Biochemist: The target is a DUF2470 domain-containing protein from Longimonas sp., possibly just one domain of it, and the binder is an 88-residue minibinder.

Target sequence: MSFTSAAPRIINHMNEDHADALRLYVRAFSDAVPNGPVRMTGINADTMTLHLASSDTTVRIPFDPPLESADDAHMRLVQMVQEARATLDEQSTSPS

Starting binder: SLRGLPPEERRRELKKLAKEELKELREIYEAYKGSREALKEQVKRMLYRGWTEYSREDLKEVLDYLVENAPPEAKEIVKNISEKLKKL

Here is the predicted structure of the unmutated complex.
């Protein structure tokens, strides 16, 4: 199954139900600052593409290693939100 | 969340989806019960897919249903993964 056929469902679901995760991906895996809504506009084996509405910019976040299938995307998106939360907790919750 | 549905209709639809997930869980259990590690991996794949398919609140309800109704040998696996997903 190609990512082309699966991508719309993944994109819609992430936008409708996991907007918080999309902002976390931008914060943890890019240099951009998400000052407003973040939407997923693309996903394939190599990258997810996120649009930051407030700055009208596009962020591309690589999958390393690349995904092997659309079904692998579920596993990786969960792994990456776990990584993002851990990374951002280190940056914000342990100043003392 | 399920778009636009009244609460009772949303709950009925979600229960139908949870029963479909339980059927898949039972099929995974029967296929992989000979290897605890393979069973853990396949249950993880199934439940992680749920994270990308359900809202946070709906996922919690589906996961609770699965833990309650899972085959006995799979209950701890389902529970442990469910607890991790609920924190995300």
């Amino acid at each position: 199954m190609s990512f082309t056929s699966a991508a719309p469902r993944i994109i819609n679901h992430m936008n409708e139900d996991h907007a918080d995760a999309l902002r976390l991906y931008v914060r943890a895996f890019s240099d951009a600052v998400p000052n407003g809504p973040v939407r997923m506009t693309g996903i394939n084996a190599d990258t997810m593409t996120l649009h930051l509405a407030s700055s009208d910019t596009t962020v591309r976040i690589p999958f390393d290693p690349p995904l092997e299938s659309a079904d692998d995307a579920h596993m990786r998106l969960v792994q990456m939100v776990q990584e993002a939360r851990a990374t951002l907790d280190e940056q914000s919750t342990s100043p003392s | 969340s399920l778009r636009g549905l009244p609460p009772e209709e949303r709950r009925r639809e979600l229960k139908k989806l949870a029963k479909e997930e339980l059927k898949e869980l039972r099929e995974i259990y029967e296929a992989y019960k000979g290897s605890r590690e393979a069973l853990k991996e396949q249950v993880k794949r199934m439940l992680y897919r749920g994270w990308t398919e359900y809202s946070r609140e709906d996922l919690k309800e589906v996961l609770d249903y699965l833990v309650e109704n899972a085959p006995p040998e799979a209950k701890e696996i389902v529970k442990n993964i469910s607890e991790k997903l609920k924190k995300l």

What is the site like?

Structural biologist: It is mostly helical. The target's Met14, Met75, Leu77, Val78 and Val81 offer nonpolar surface, alongside His13, His74, the loop residue His18 and charged groups such as Glu16, Asp20 and Arg85. The binder engages it mainly through helix 2 and its C-terminal end. No binder here has been made or assayed, so every structure and outcome is a prediction.

Biochemist: What does the first trial, K84E, do?

Structural biologist: It is predicted to boost binding. Lys84, in binder helix 4, has no stable partner, whereas glutamate hydrogen-bonds to the target's Gln82. A carboxylate is a good acceptor for a side-chain amide, which probably explains the gain. This variant becomes the incumbent, the best design so far.

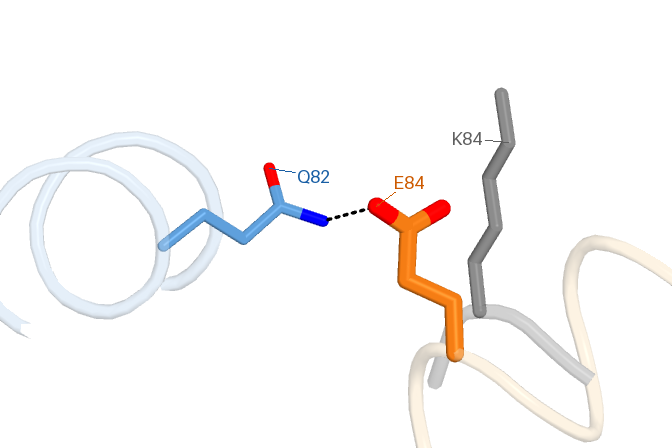
K84E beside the target's Gln82, with the old side chain gray, the new one orange and target residues blue. These views use one predicted model apiece and draw its polar contacts as dashes; the text counts only contacts that most of the models share.

Biochemist: And K87R, further along that helix?

Structural biologist: Predicted binding is essentially unchanged. Either positive side chain only grazes the target's Arg85. Binder Tyr54 loses a backbone hydrogen bond to the target's His13, at no evident cost. Lys87 stays.

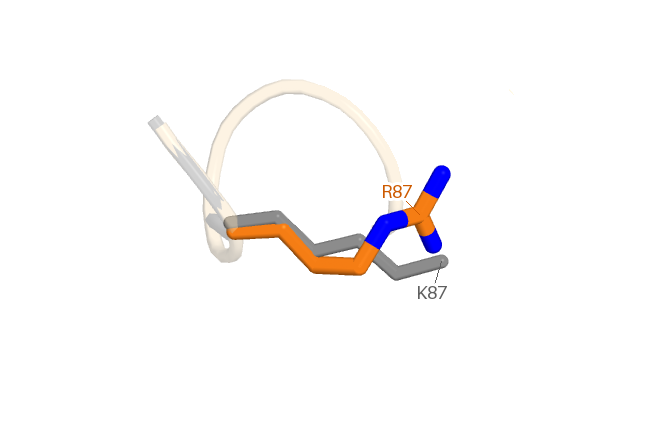
K87R, with no target residue near enough to draw.

Biochemist: What about K15R, R45K and R56K together?

Structural biologist: Computed binding goes down. Position 15, in helix 1, has no steady contact either way, and Lys45 only brushes the target's Met75, where arginine packs. In helix 3, Lys56 keeps the salt bridge to the target's Asp20 but loses arginine's packing on His18 and hydrogen bond to the Asp17 backbone. Backbone bonds from binder residues 51 and 54 to His13 also go. No single edit can be blamed, and the incumbent stands.

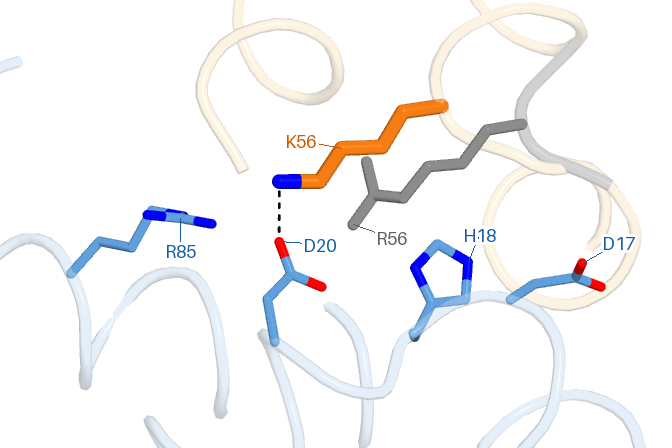
R56K with the target's Asp17, His18, Asp20 and Arg85.

Biochemist: How do R3I, E53D and L88V fare?

Structural biologist: They are predicted to diminish binding. Binder Arg3, in the N-terminal loop, forms salt bridges with the target's Glu16 and Asp17, which isoleucine cannot do. Asp53 gains a backbone hydrogen bond to the target's His13 as residues 51 and 54 lose theirs. Val88 keeps the terminal leucine's contacts and adds the target's Val78. The lost charge pairing is a plausible cause, and none of these edits is kept.

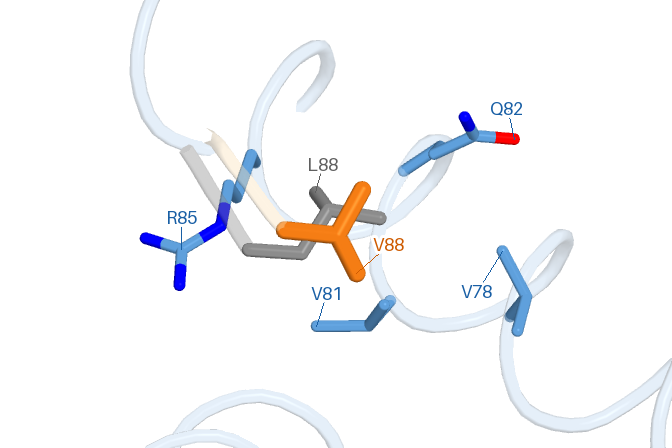
L88V with the target's Val78, Val81, Gln82 and Arg85.

Biochemist: And R3H, E53D and L88Y?

Structural biologist: Predicted binding is reduced, so the incumbent holds. His3 makes no lasting contact, and Asp53, like the glutamate, merely skims the target. Tyr88 packs on the target's Val81, Gln82 and Arg85 but loses the backbone bond to Arg85, while binder Arg56 comes off His18. Both trials replacing Arg3 lose its salt bridges, but both also alter positions 53 and 88.

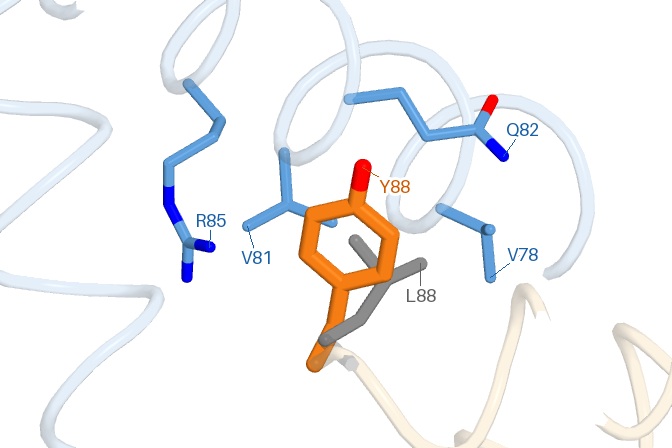
L88Y with the target's Val78, Val81, Gln82 and Arg85.

Biochemist: What happens with R45K, T52I and R56K?

Structural biologist: Computed binding goes up sharply, and the new incumbent carries all three. Thr52, in helix 2, hydrogen-bonds to and packs on the target's His74. Isoleucine gives up that bond but packs on Met14 and Leu77 as well. The lysines again make fewer or lighter contacts than the arginines, and binder Ser1 gains a hydrogen bond to the target's Glu16. Since both lysines also appear in a losing trial, I suspect the nonpolar packing of Ile52 drives the gain, though this trial does not isolate it.

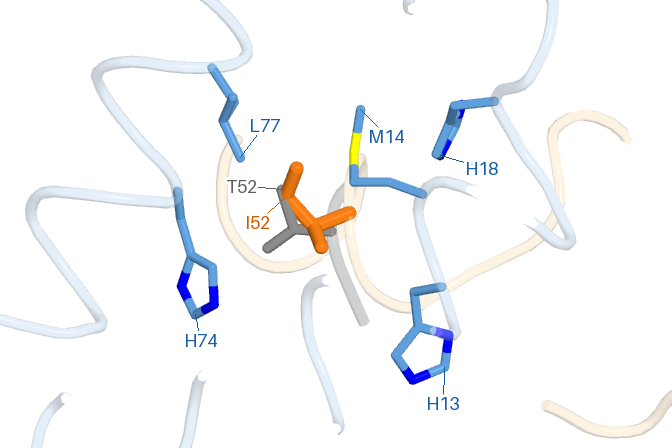
T52I with the target's His13, Met14, His18, His74 and Leu77.

Biochemist: Next door is W51A. What does it do?

Structural biologist: It is predicted to be beneficial, and Ala51 joins the incumbent. Tryptophan packs on the target's Met14, His18, Ala21, Val78 and Val81, while alanine retains only the backbone hydrogen bond to His18. However, binder Ile52 and Leu88 now both reach Val78, so removing the bulky ring may let them settle closer. Glu84 stays, although its bond to the target's Gln82 disappears.

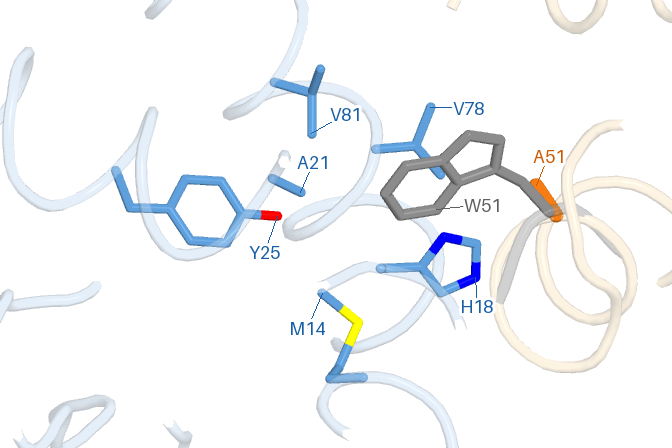
W51A with the target's Met14, His18, Ala21, Tyr25, Val78 and Val81.

Biochemist: And alanine at the C-terminus, L88A?

Structural biologist: Predicted binding is greatly reduced. Leu88 packs on the target's Val78, Val81 and Gln82, with a backbone hydrogen bond to Arg85. With alanine, the binder has no reliable placement. A methyl group presumably covers too little of that patch, so leucine stays.

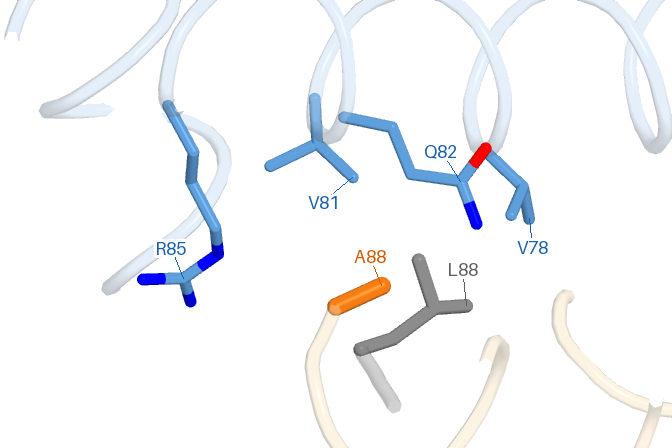
L88A with the target's Val78, Val81, Gln82 and Arg85.

Biochemist: What about L88V on its own?

Structural biologist: It is predicted to be strongly deleterious, leaving the binding mode uncertain and the incumbent in place. Valine does reach the patch in the earlier variant containing Trp51 and Thr52. Perhaps leucine's extra length matters more once the tryptophan is gone.

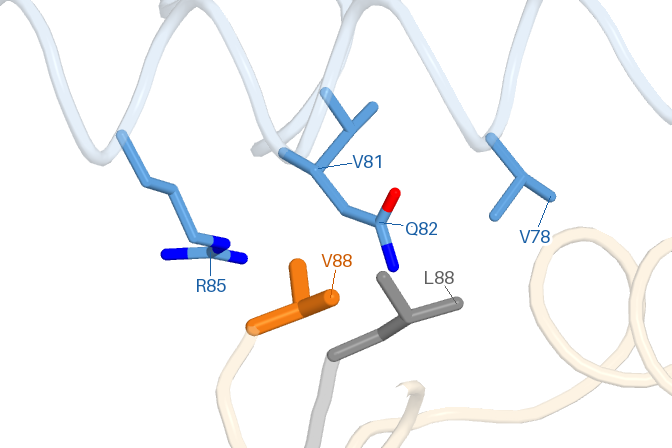
L88V with the target's Val78, Val81, Gln82 and Arg85.

Biochemist: How does L88A do with M46F and P71E?

Structural biologist: Computed binding goes down steeply, with no dependable pose, and the set is dropped. Binder Met46, in helix 2, and Pro71, in a loop, have no steady target contacts. L88A alone suffices for such a loss, so we learn little about them.

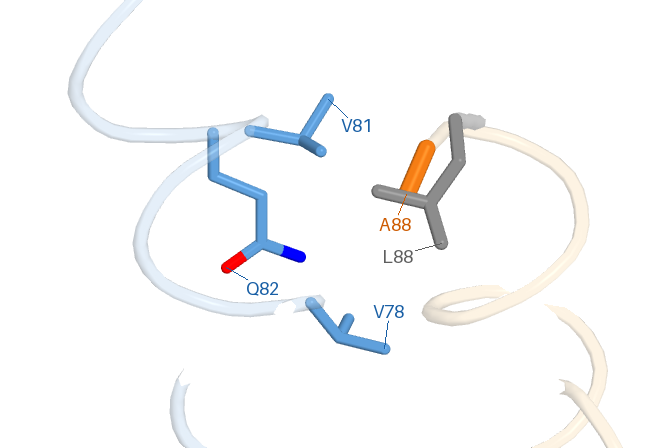
L88A in the variant overlaid on the incumbent's pose, with the target's Val78, Val81 and Gln82.

Biochemist: And E73D, K86E and L88A?

Structural biologist: That combination is predicted to diminish binding greatly and is also discarded. Glu73 and Lys86, in binder helix 4, make no stable contact with the target. The docking is again uncertain, so changing them does not offset the missing leucine.

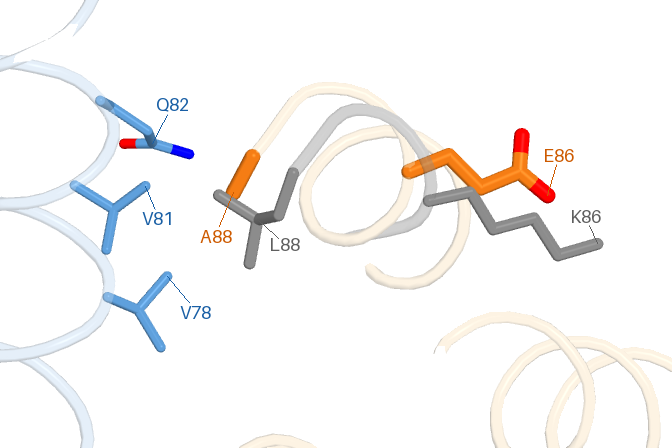
L88A and K86E overlaid on the incumbent's pose, with the target's Val78, Val81 and Gln82.

Biochemist: Back in helix 2, what do K44R, K45I and E53Q give?

Structural biologist: Predicted binding is much reduced, and the incumbent remains. Its Lys44 packs on the target's Met75 and its Lys45 on Asp71, while its Glu53 lies against His13 and forms a salt bridge with Arg9. Neutral glutamine cannot form that bridge, and isoleucine is a poor neighbor for aspartate. Without a trustworthy pose, I cannot divide the blame.

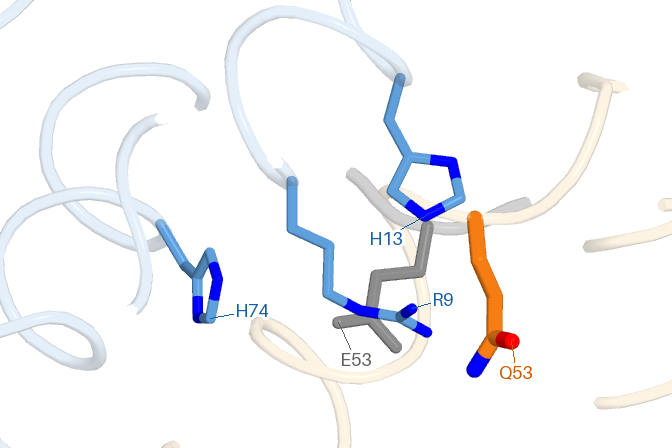
E53Q overlaid on the incumbent's pose, with the target's Arg9, His13 and His74.

Biochemist: What about K44E, L85N and L88F?

Structural biologist: Computed binding goes down heavily, no convincing complex emerges, and the edits are rejected. They reverse a charge beside the target's Met75, make a light contact with its Val78 polar, and put a rigid ring in place of binder Leu88. Any of these could contribute.

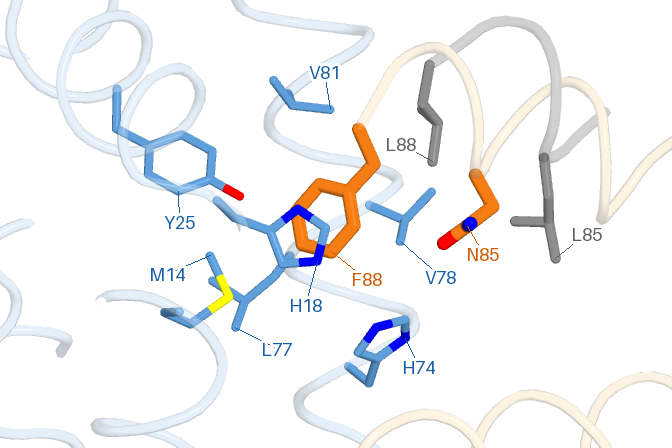
L88F and L85N with the target's Met14, His18, Tyr25, His74, Leu77, Val78 and Val81.

Biochemist: And Y48M?

Structural biologist: It is predicted to be highly deleterious. Tyr48, in binder helix 2, rests on the target's Met75 and Val78, and with methionine the pose becomes unreliable. A flexible chain probably cannot replace the ring's broad, flat surface, so tyrosine stays.

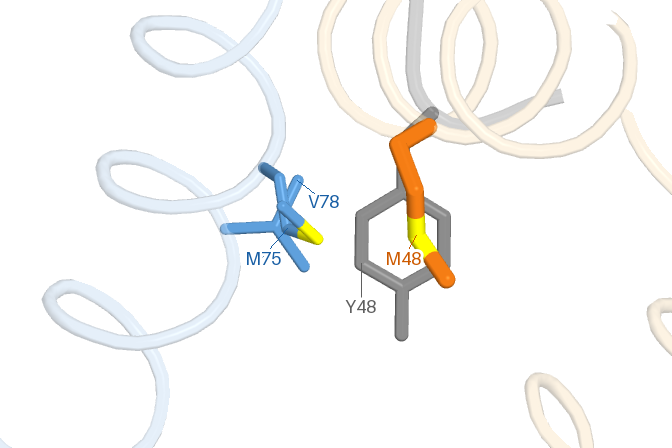
Y48M with the target's Met75 and Val78.

Biochemist: What does K15R do alone?

Structural biologist: It is predicted to be neutral. Neither side chain holds a contact with the target, and the incumbent keeps Lys15.

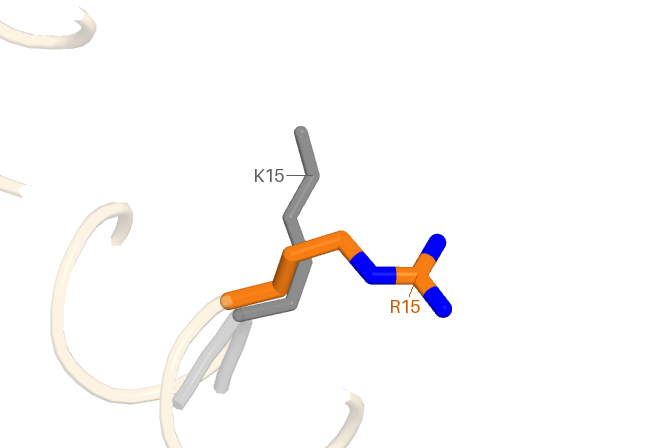
K15R, with no target residue within drawing range.

Biochemist: And K45R, I52T and S82A?

Structural biologist: Predicted binding is drastically reduced, with no credible pose, so none is adopted. Binder Ser82 has no steady contact, but Lys45 packs on the target's Asp71, and Ile52 on its Met14, His74 and Val78. Smaller, polar threonine probably suits that surface poorly, consistent with the earlier gain, though the other edits may contribute.

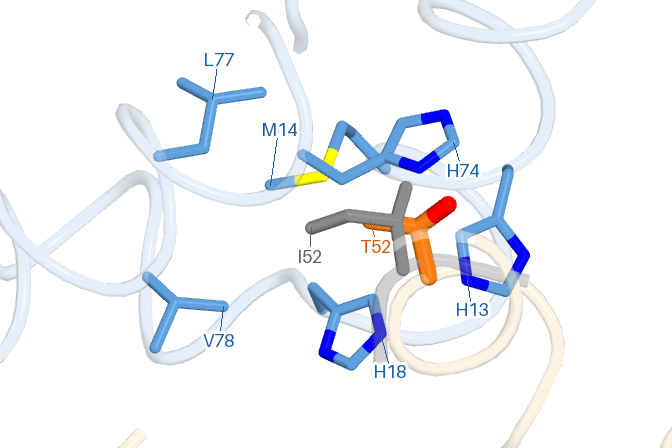
I52T with the target's His13, Met14, His18, His74, Leu77 and Val78.

Biochemist: Which design comes out best overall?

Structural biologist: The one carrying R45K, W51A, T52I, R56K and K84E. Its predicted binding is greatly improved over the start, and its modelled interface is confident.

Final binder: SLRGLPPEERRRELKKLAKEELKELREIYEAYKGSREALKEQVKKMLYRGAIEYSKEDLKEVLDYLVENAPPEAKEIVKNISEELKKL

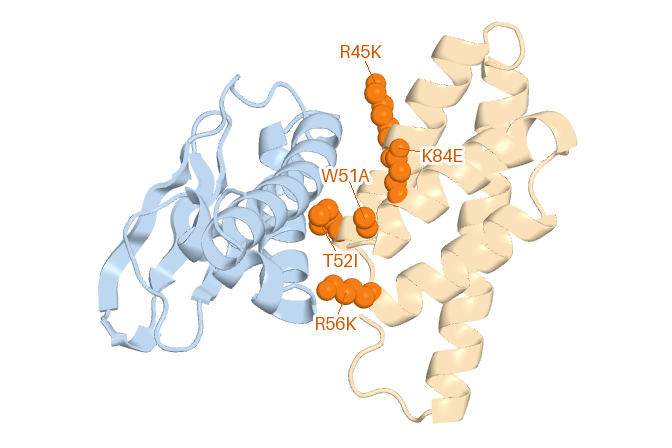
The final complex, with the target pale blue, the binder pale orange and side chains that differ from the start as orange spheres.

Biochemist: So what does this target want from a binder?

Structural biologist: The predictions favor nonpolar packing around the target's Val78: an aromatic ring at binder position 48, isoleucine at 52 and leucine at 88, with a small residue at 51 apparently making room. Binder backbone at 51, 52 and 54 hydrogen-bonds to the target's His18. Less firmly, they favor keeping Lys44 against the target's Met75, Arg3 near its Glu16, Glu53 paired with its Arg9 and a positive residue at 56 facing its Asp20. They argue against shortening Leu88, replacing Tyr48 with methionine, restoring tryptophan at 51 and, probably, making position 52 polar.